Our target was a DUF302 domain-containing protein, or possibly a single domain of it. The site combined a helical stretch rich in aromatic residues, neighbouring strands with hydrophobic side chains, and loops bearing charged groups.

The target sequence was: MEALDLLKRFDDLIKSIEIIEYNEEERVSKLKIRVLLFDNSILWVREVKIREKLIAYSYYWLRSNGKIIIGWDNAPHHREISTFPHHKHVGKNIEPSHETNLEDVLEFIHSFYFE

The binder began as this nanobody: QVQLVESGGGLVQPGGSLRLSCVASGFTLSGSRGNSMGWFRQAPGKEREGLSRIFLNRYGTTSYSDSVKGRFTISRDNAKNTVYLQMNSLKPEDTAVYYCARGSVLADEADEFDYWGQGTQVTVSS

Folding the sequences together gives this model.
């Protein structure tokens, strides 16, 4: 599972990983992971792939109280955003974001603590 | 010790523009990657309102409240250790004292920001 290999490369960020859902049927895979970070913030990882191509993603970095720090997703609910369907939530605010993957998110979070 | 000093406020007509500056001392923007800078405002009789935020990591992610999105732009100049708020298309309802603040990446509401400037008055009136 590529997501676990990526998370292993960022083990300096990570206290624990909990796989909530992993389902692979034919050419469709669905993944949901809860990642507890060293500062007790949480990264939720959701991916849907068709034929190994990532078609839907949701990466939400939350405070321990569940409020959003930054969440990246491509759910098609924000047509006004210039990067539609890709966008990010910065706290309560919706902002443009280019297409994003788990490695990009981990590098982003890592940059606050280790760069 | 950390200090933030706002400047650039004043009186402007509706539709006008102002640029606010927040000069930081006691820390460097480039060396404070685990933090963000924010602009807030407070009108008389109202709660302090978060307007815009810039994260100090290499990505420089910005965000804007709906009330100012498209009209206000936050930016930074690391060489001058300064954060800016460019305010365009100003309206009478933008009249307030404007504050610069610093908080960790985990800060959300105004009371979670650690350091505040003294504020600068912006008045939009014909």

All the structures and binding outcomes here were computed, and none was measured. Numbering runs sequentially along each chain, without an antibody scheme. Every variant made a pair of mutations in the best binder so far, which I'll call the template.

## Variant 1: L106->F/D108->Q

We began in CDR3. Binder L106 rested against target I69 and hydrogen-bonded through its backbone to target R63, while binder D108 touched R63 and formed a salt bridge with target K67. Within the binding region, L106->F/D108->Q was predicted to favor binding, and this variant became the template.

F106 kept the old contacts and also lay against R63. Q108 traded the salt bridge for a hydrogen bond to the backbone of target I68. An aromatic ring suits arginine's flat guanidinium group, although either mutation could have supplied the gain.

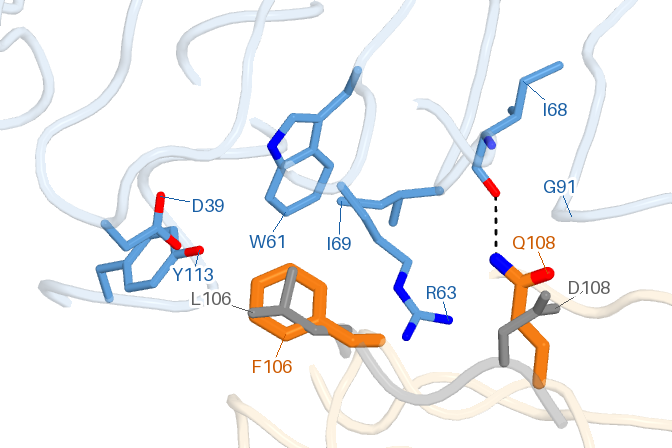
L106->F/D108->Q near target R63, I68 and I69, with old side chains gray, new ones orange and target residues blue. Throughout, dashed lines are the polar contacts of just the one model drawn; the description keeps to bonds found in a majority of the models.

## Variant 2: T61->L/F106->W

Binder T61, in CDR2, touched F108 on the target helix, and binder F106 met target R63 and I69. In the prediction, T61->L/F106->W seemed to diminish affinity, so the template stood.

L61 additionally reached target K88 and V90, and binder Y59 picked up target E107. W106 kept its neighbours but lost the backbone hydrogen bond to R63. Perhaps the extra bulk shifted the loops, costing more than the added contacts returned.

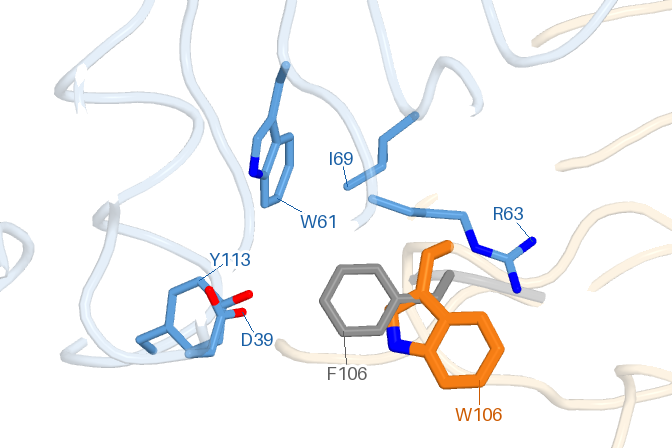
F106->W beside target W61, R63 and I69.

## Variant 3: G34->W/T62->K

Binder G34, in CDR1, only grazed target F112, and binder T62, in CDR2, brushed target V90 and E95. With G34->W/T62->K, binding was expected to decrease sharply relative to the template.

No reliable complex emerged, so there were no contacts to explain the loss. Glycine allows tight spaces and backbone angles that tryptophan cannot, which may have mattered.

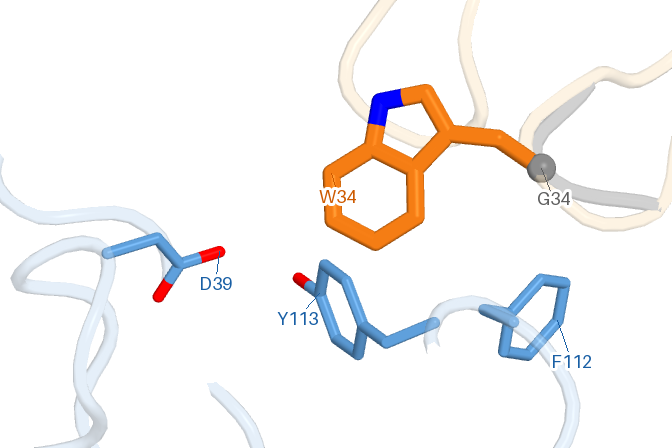
G34->W laid onto the template's pose, near target D39, F112 and Y113.

## Variant 4: R58->H/T61->Q

In CDR2, binder R58 formed a salt bridge with target E115, and binder T61 leaned on target F108. R58->H/T61->Q was computed to disfavor binding strongly.

The binder could not be placed with confidence. Histidine, shorter and mostly uncharged, would probably weaken the salt bridge, while glutamine would put a longer polar group beside an aromatic ring.

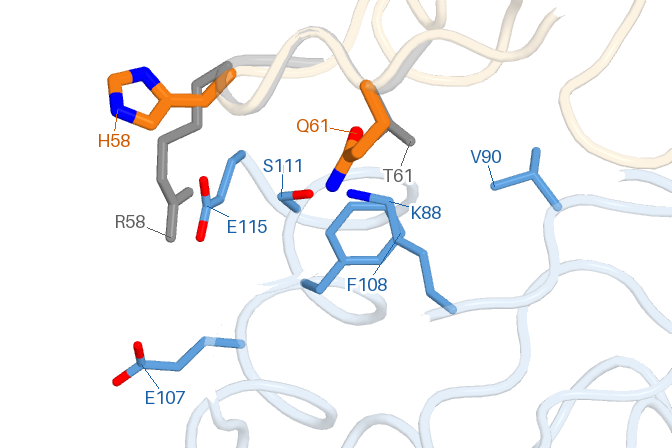
R58->H/T61->Q overlaid on the template's pose, with target F108 and E115.

## Variant 5: N57->D/F106->P

Binder N57, in CDR2, hydrogen-bonded to target S111 and touched target F112. Binder F106 lay against target R63 and I69, its backbone bonded to R63. N57->D/F106->P seemed to diminish modelled affinity greatly.

The binding geometry was uncertain. Aspartate would bring a charge beside the hydrophobic F112, and proline would remove both an aromatic ring and a backbone NH, so either could have been responsible.

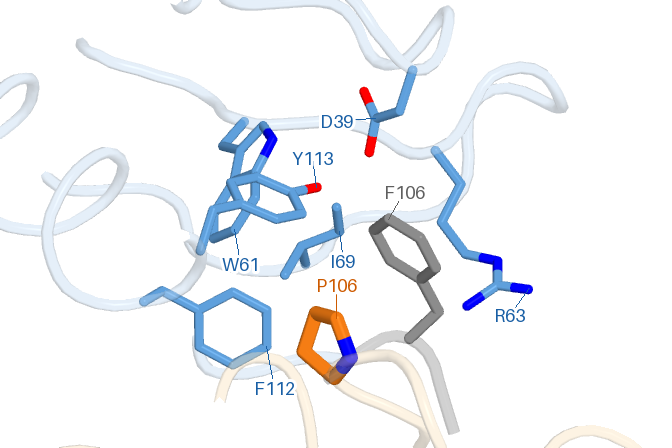
F106->P among target W61, R63 and I69.

## Variant 6: V105->F/F106->L

In CDR3, binder V105 sat against target W61 and F112, next to binder F106 on target R63 and I69. With V105->F/F106->L, binding was expected to decrease relative to the template.

F105 added target Y113, and binder Y59 gained target E107. L106 kept the backbone hydrogen bond and I69 but no longer lay against R63. That loss may have counted, or phenylalanine may have been too bulky at 105.

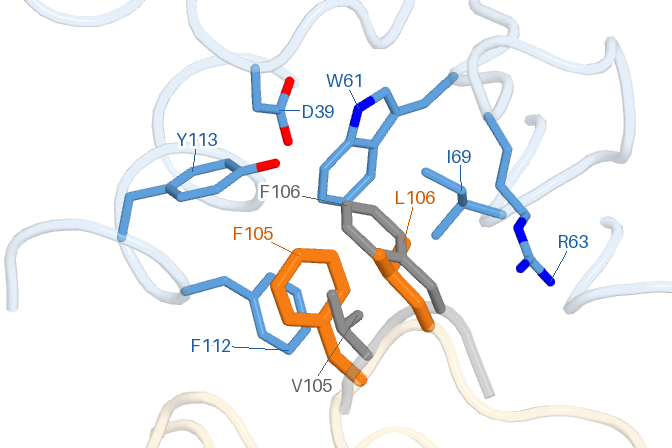
V105->F/F106->L with target W61, R63, F112 and Y113.

## Variant 7: N57->T/F106->L

Binder N57 supplied a hydrogen bond to target S111 and contact with target F112, while binder F106 covered target R63 and I69. N57->T/F106->L was predicted to disfavor binding heavily.

There was no trustworthy pose to inspect. Leucine at 106 had allowed a defined interface in the starting design and variant 6, so suspicion fell on threonine, whose shorter, branched side chain might not reach S111.

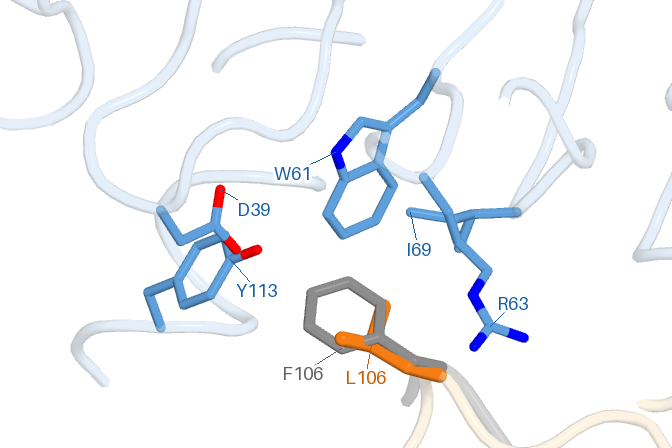
F106->L next to target R63 and I69.

## Variant 8: F55->M/Y59->V

Both positions held CDR2 aromatics. Binder F55 nestled against target I70, V90 and F112, and binder Y59 lay along target F108 and S111. F55->M/Y59->V seemed to cut predicted affinity severely.

No dependable arrangement was found. Both replacements were still hydrophobic, which suggested that this surface needed the breadth and rigidity of a ring at one or both positions.

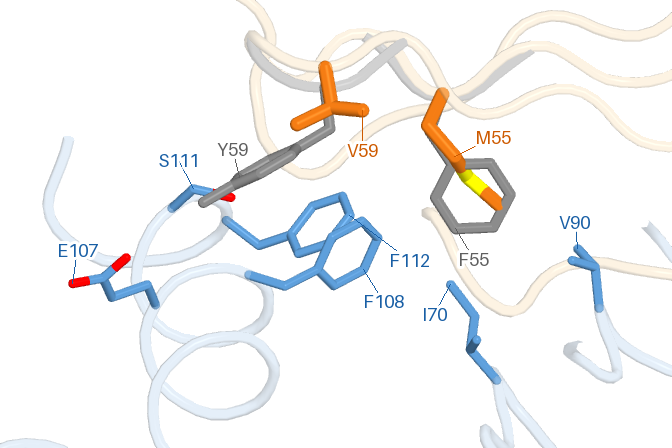
F55->M/Y59->V placed on the template's pose, with target I70, V90, F108 and F112.

## Variant 9: Y59->N/F106->E

Binder Y59 contacted target F108 and S111, and binder F106 contacted target R63 and I69. With Y59->N/F106->E, binding was expected to fall far below that of the template.

The complex was left unresolved. Glutamate might in principle pair with R63, but exchanging two rings for polar groups probably gave up too much nonpolar contact.

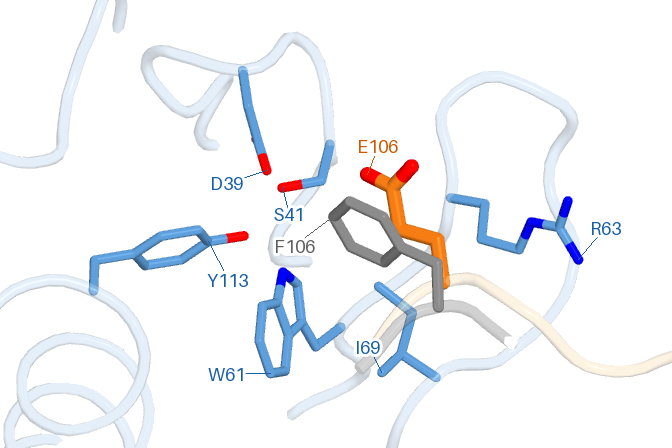
F106->E near target D39, R63 and I69.

## Variant 10: Y59->F/V105->I

Binder Y59 met the target helix at F108 and S111, while binder V105 met target W61 and F112. Y59->F/V105->I was predicted to favor binding, and both mutations joined F106 and Q108 in the template.

F59 and I105 touched the same target residues as before, so the contacts alone did not explain the gain. Dropping a hydroxyl may have made the ring easier to bury, and isoleucine's extra carbon may have filled space more snugly.

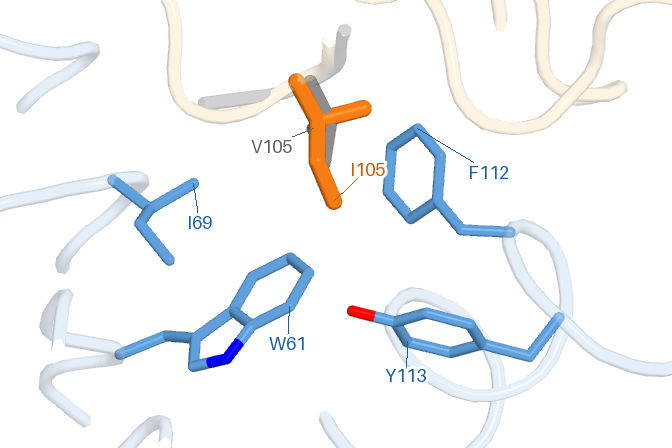
V105->I beside target W61 and F112.

## Variant 11: Q108->K/E109->D

In CDR3, binder Q108 hydrogen-bonded to the backbone of target I68, and binder E109 formed a salt bridge with target K92. Q108->K/E109->D seemed to diminish computed affinity greatly against the new template.

No pose was convincing. Lysine may have been repelled by target R63 and K67, and aspartate, despite keeping the charge, may have fallen short of K92.

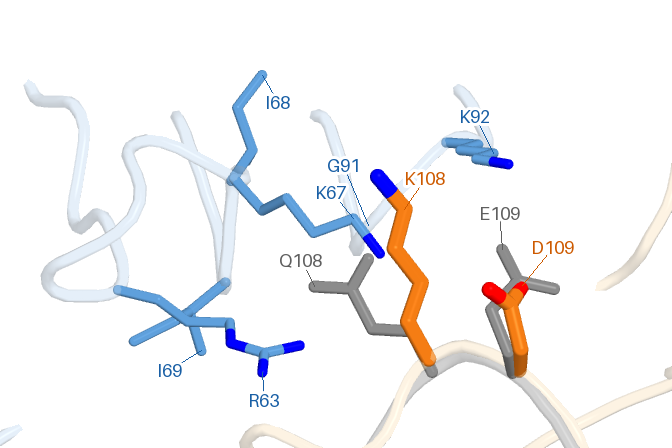
Q108->K/E109->D laid onto the template's pose, with target R63, K67, I68 and K92.

## Variant 12: F59->L/E109->R

Binder F59 rested on target F108 and S111, and binder E109 paired with target K92. With F59->L/E109->R, binding was expected to decrease steeply.

The binder's placement was unreliable. Arginine would turn an attraction to K92 into a likely repulsion, and leucine would remove the ring facing the helix. Either was a plausible cause.

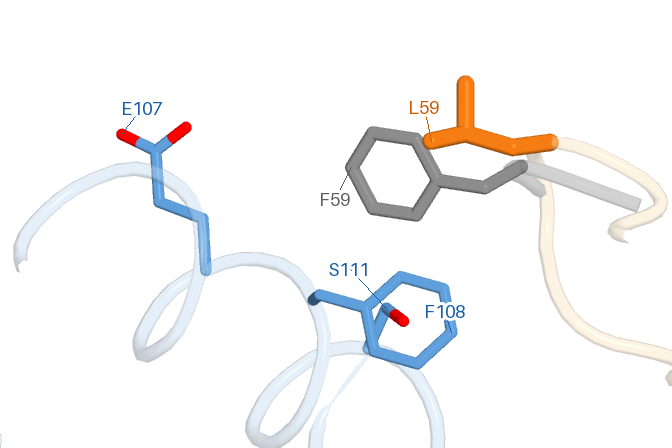
F59->L overlaid on the template's pose, near target E107, F108 and S111.

## Variant 13: T61->I/F106->W

Binder T61 touched target F108, and binder F106 engaged target R63 and I69. T61->I/F106->W was modelled as disfavoring binding, and the template stayed.

Yet the interface grew. I61 added target K88, binder F59 reached target E107, and W106 kept the backbone hydrogen bond while adding target D39, W61 and Y113. The contacts therefore did not explain the result, and the bond lost in variant 2 could not account for both setbacks. Crowding at 61 or 106 remained a possibility.

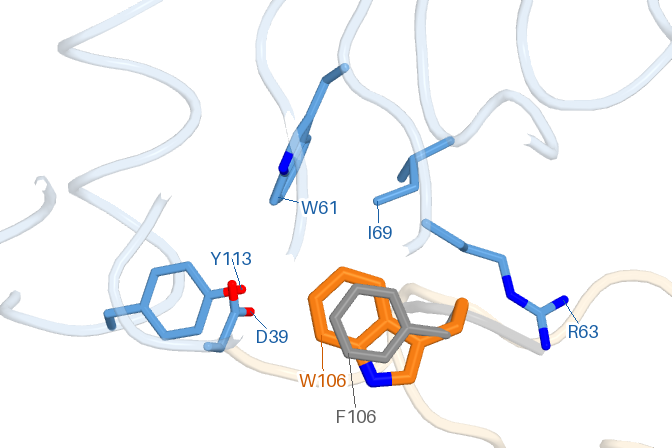
F106->W among target D39, W61, R63, I69 and Y113.

## Variant 14: R33->E/T61->P

Binder R33, in CDR1, lay against target E115 and hydrogen-bonded to its backbone, while binder T61 met target F108. R33->E/T61->P seemed to reduce predicted affinity drastically.

No credible complex was obtained. Glutamate would lose arginine's hydrogen-bond donors and face another acid, while proline might have distorted CDR2.

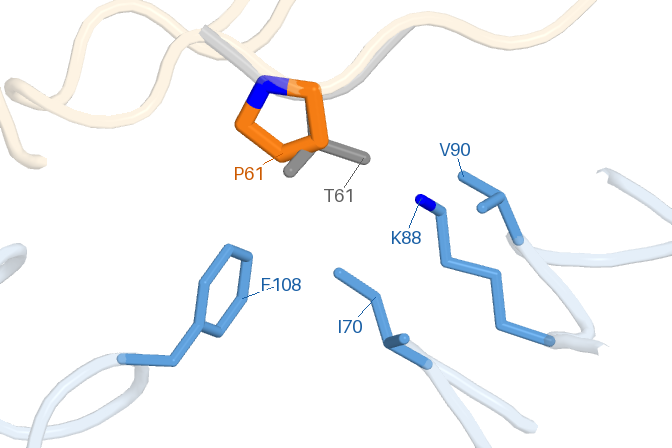
T61->P placed on the template's pose, near target K88, V90 and F108.

## Variant 15: F55->L/N57->D

Binder F55 spanned target I70, V90 and F112, and binder N57 touched target S111 and F112, hydrogen-bonding to the serine. With F55->L/N57->D, binding was expected to drop far below that of the template.

The pose was too uncertain to read. Leucine may have underfilled the hydrophobic patch, and aspartate may have been costly to bury. This echoed variants 5 and 8, although neither position was ever changed alone.

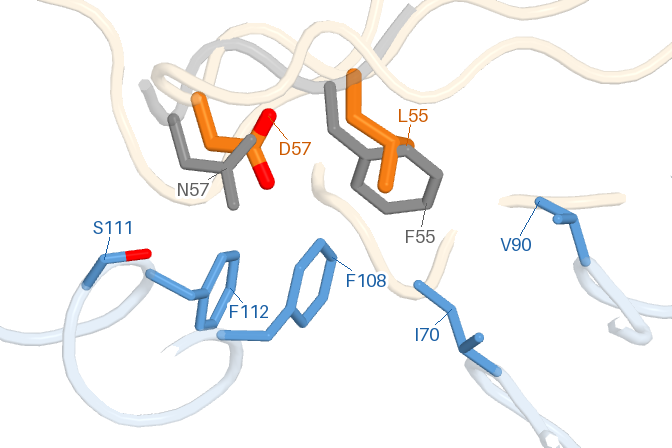
F55->L/N57->D with target I70, V90, S111 and F112.

## The resulting design and what the predictions favored

The best design was variant 10, carrying Y59->F/V105->I/L106->F/D108->Q, and it was predicted to bind far better than the starting nanobody.

Its sequence was: QVQLVESGGGLVQPGGSLRLSCVASGFTLSGSRGNSMGWFRQAPGKEREGLSRIFLNRFGTTSYSDSVKGRFTISRDNAKNTVYLQMNSLKPEDTAVYYCARGSIFAQEADEFDYWGQGTQVTVSS

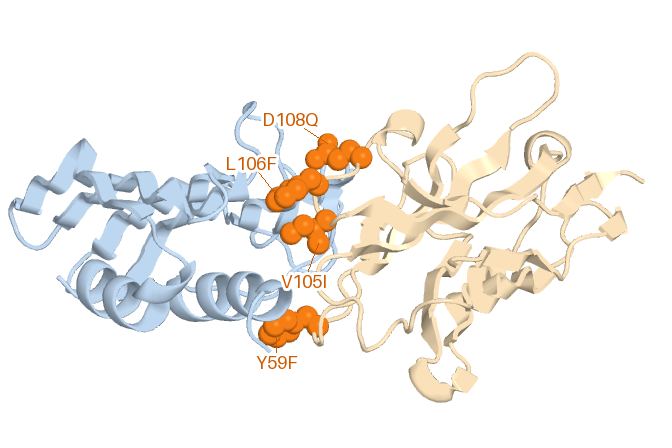
The whole final complex, with the target pale blue, the binder pale orange and side chains that differ from the start as orange spheres.

The predictions favored a closely fitted hydrophobic centre. In CDR2, that meant F55 against target I70, V90 and F112, with F59 and a small T61 against target F108. In CDR3, it meant I105 against target W61 and F112, and F106 against target R63 and I69.

Around that centre, the favored design matched polar partners. Neutral amides at binder 57 and 108 bonded to target S111 and the I68 backbone, binder R33 and R58 met target E115, and binder E109 and E112 paired with target K92 and R63, respectively. Framework residues S63, Y64 and K69, never varied, gathered around target E95.

Because mutations came in pairs, the lessons for single positions remained inferences. With that caution, the predictions argued against removing the rings at binder 55, 59 and 106, replacing N57, disturbing the charge pairs, or putting proline at contact positions. They also discouraged extra bulk at 34 and 61, phenylalanine at 105 and tryptophan at 106. This target appeared to want modest hydrophobic refinement, with complementary polar contacts around it.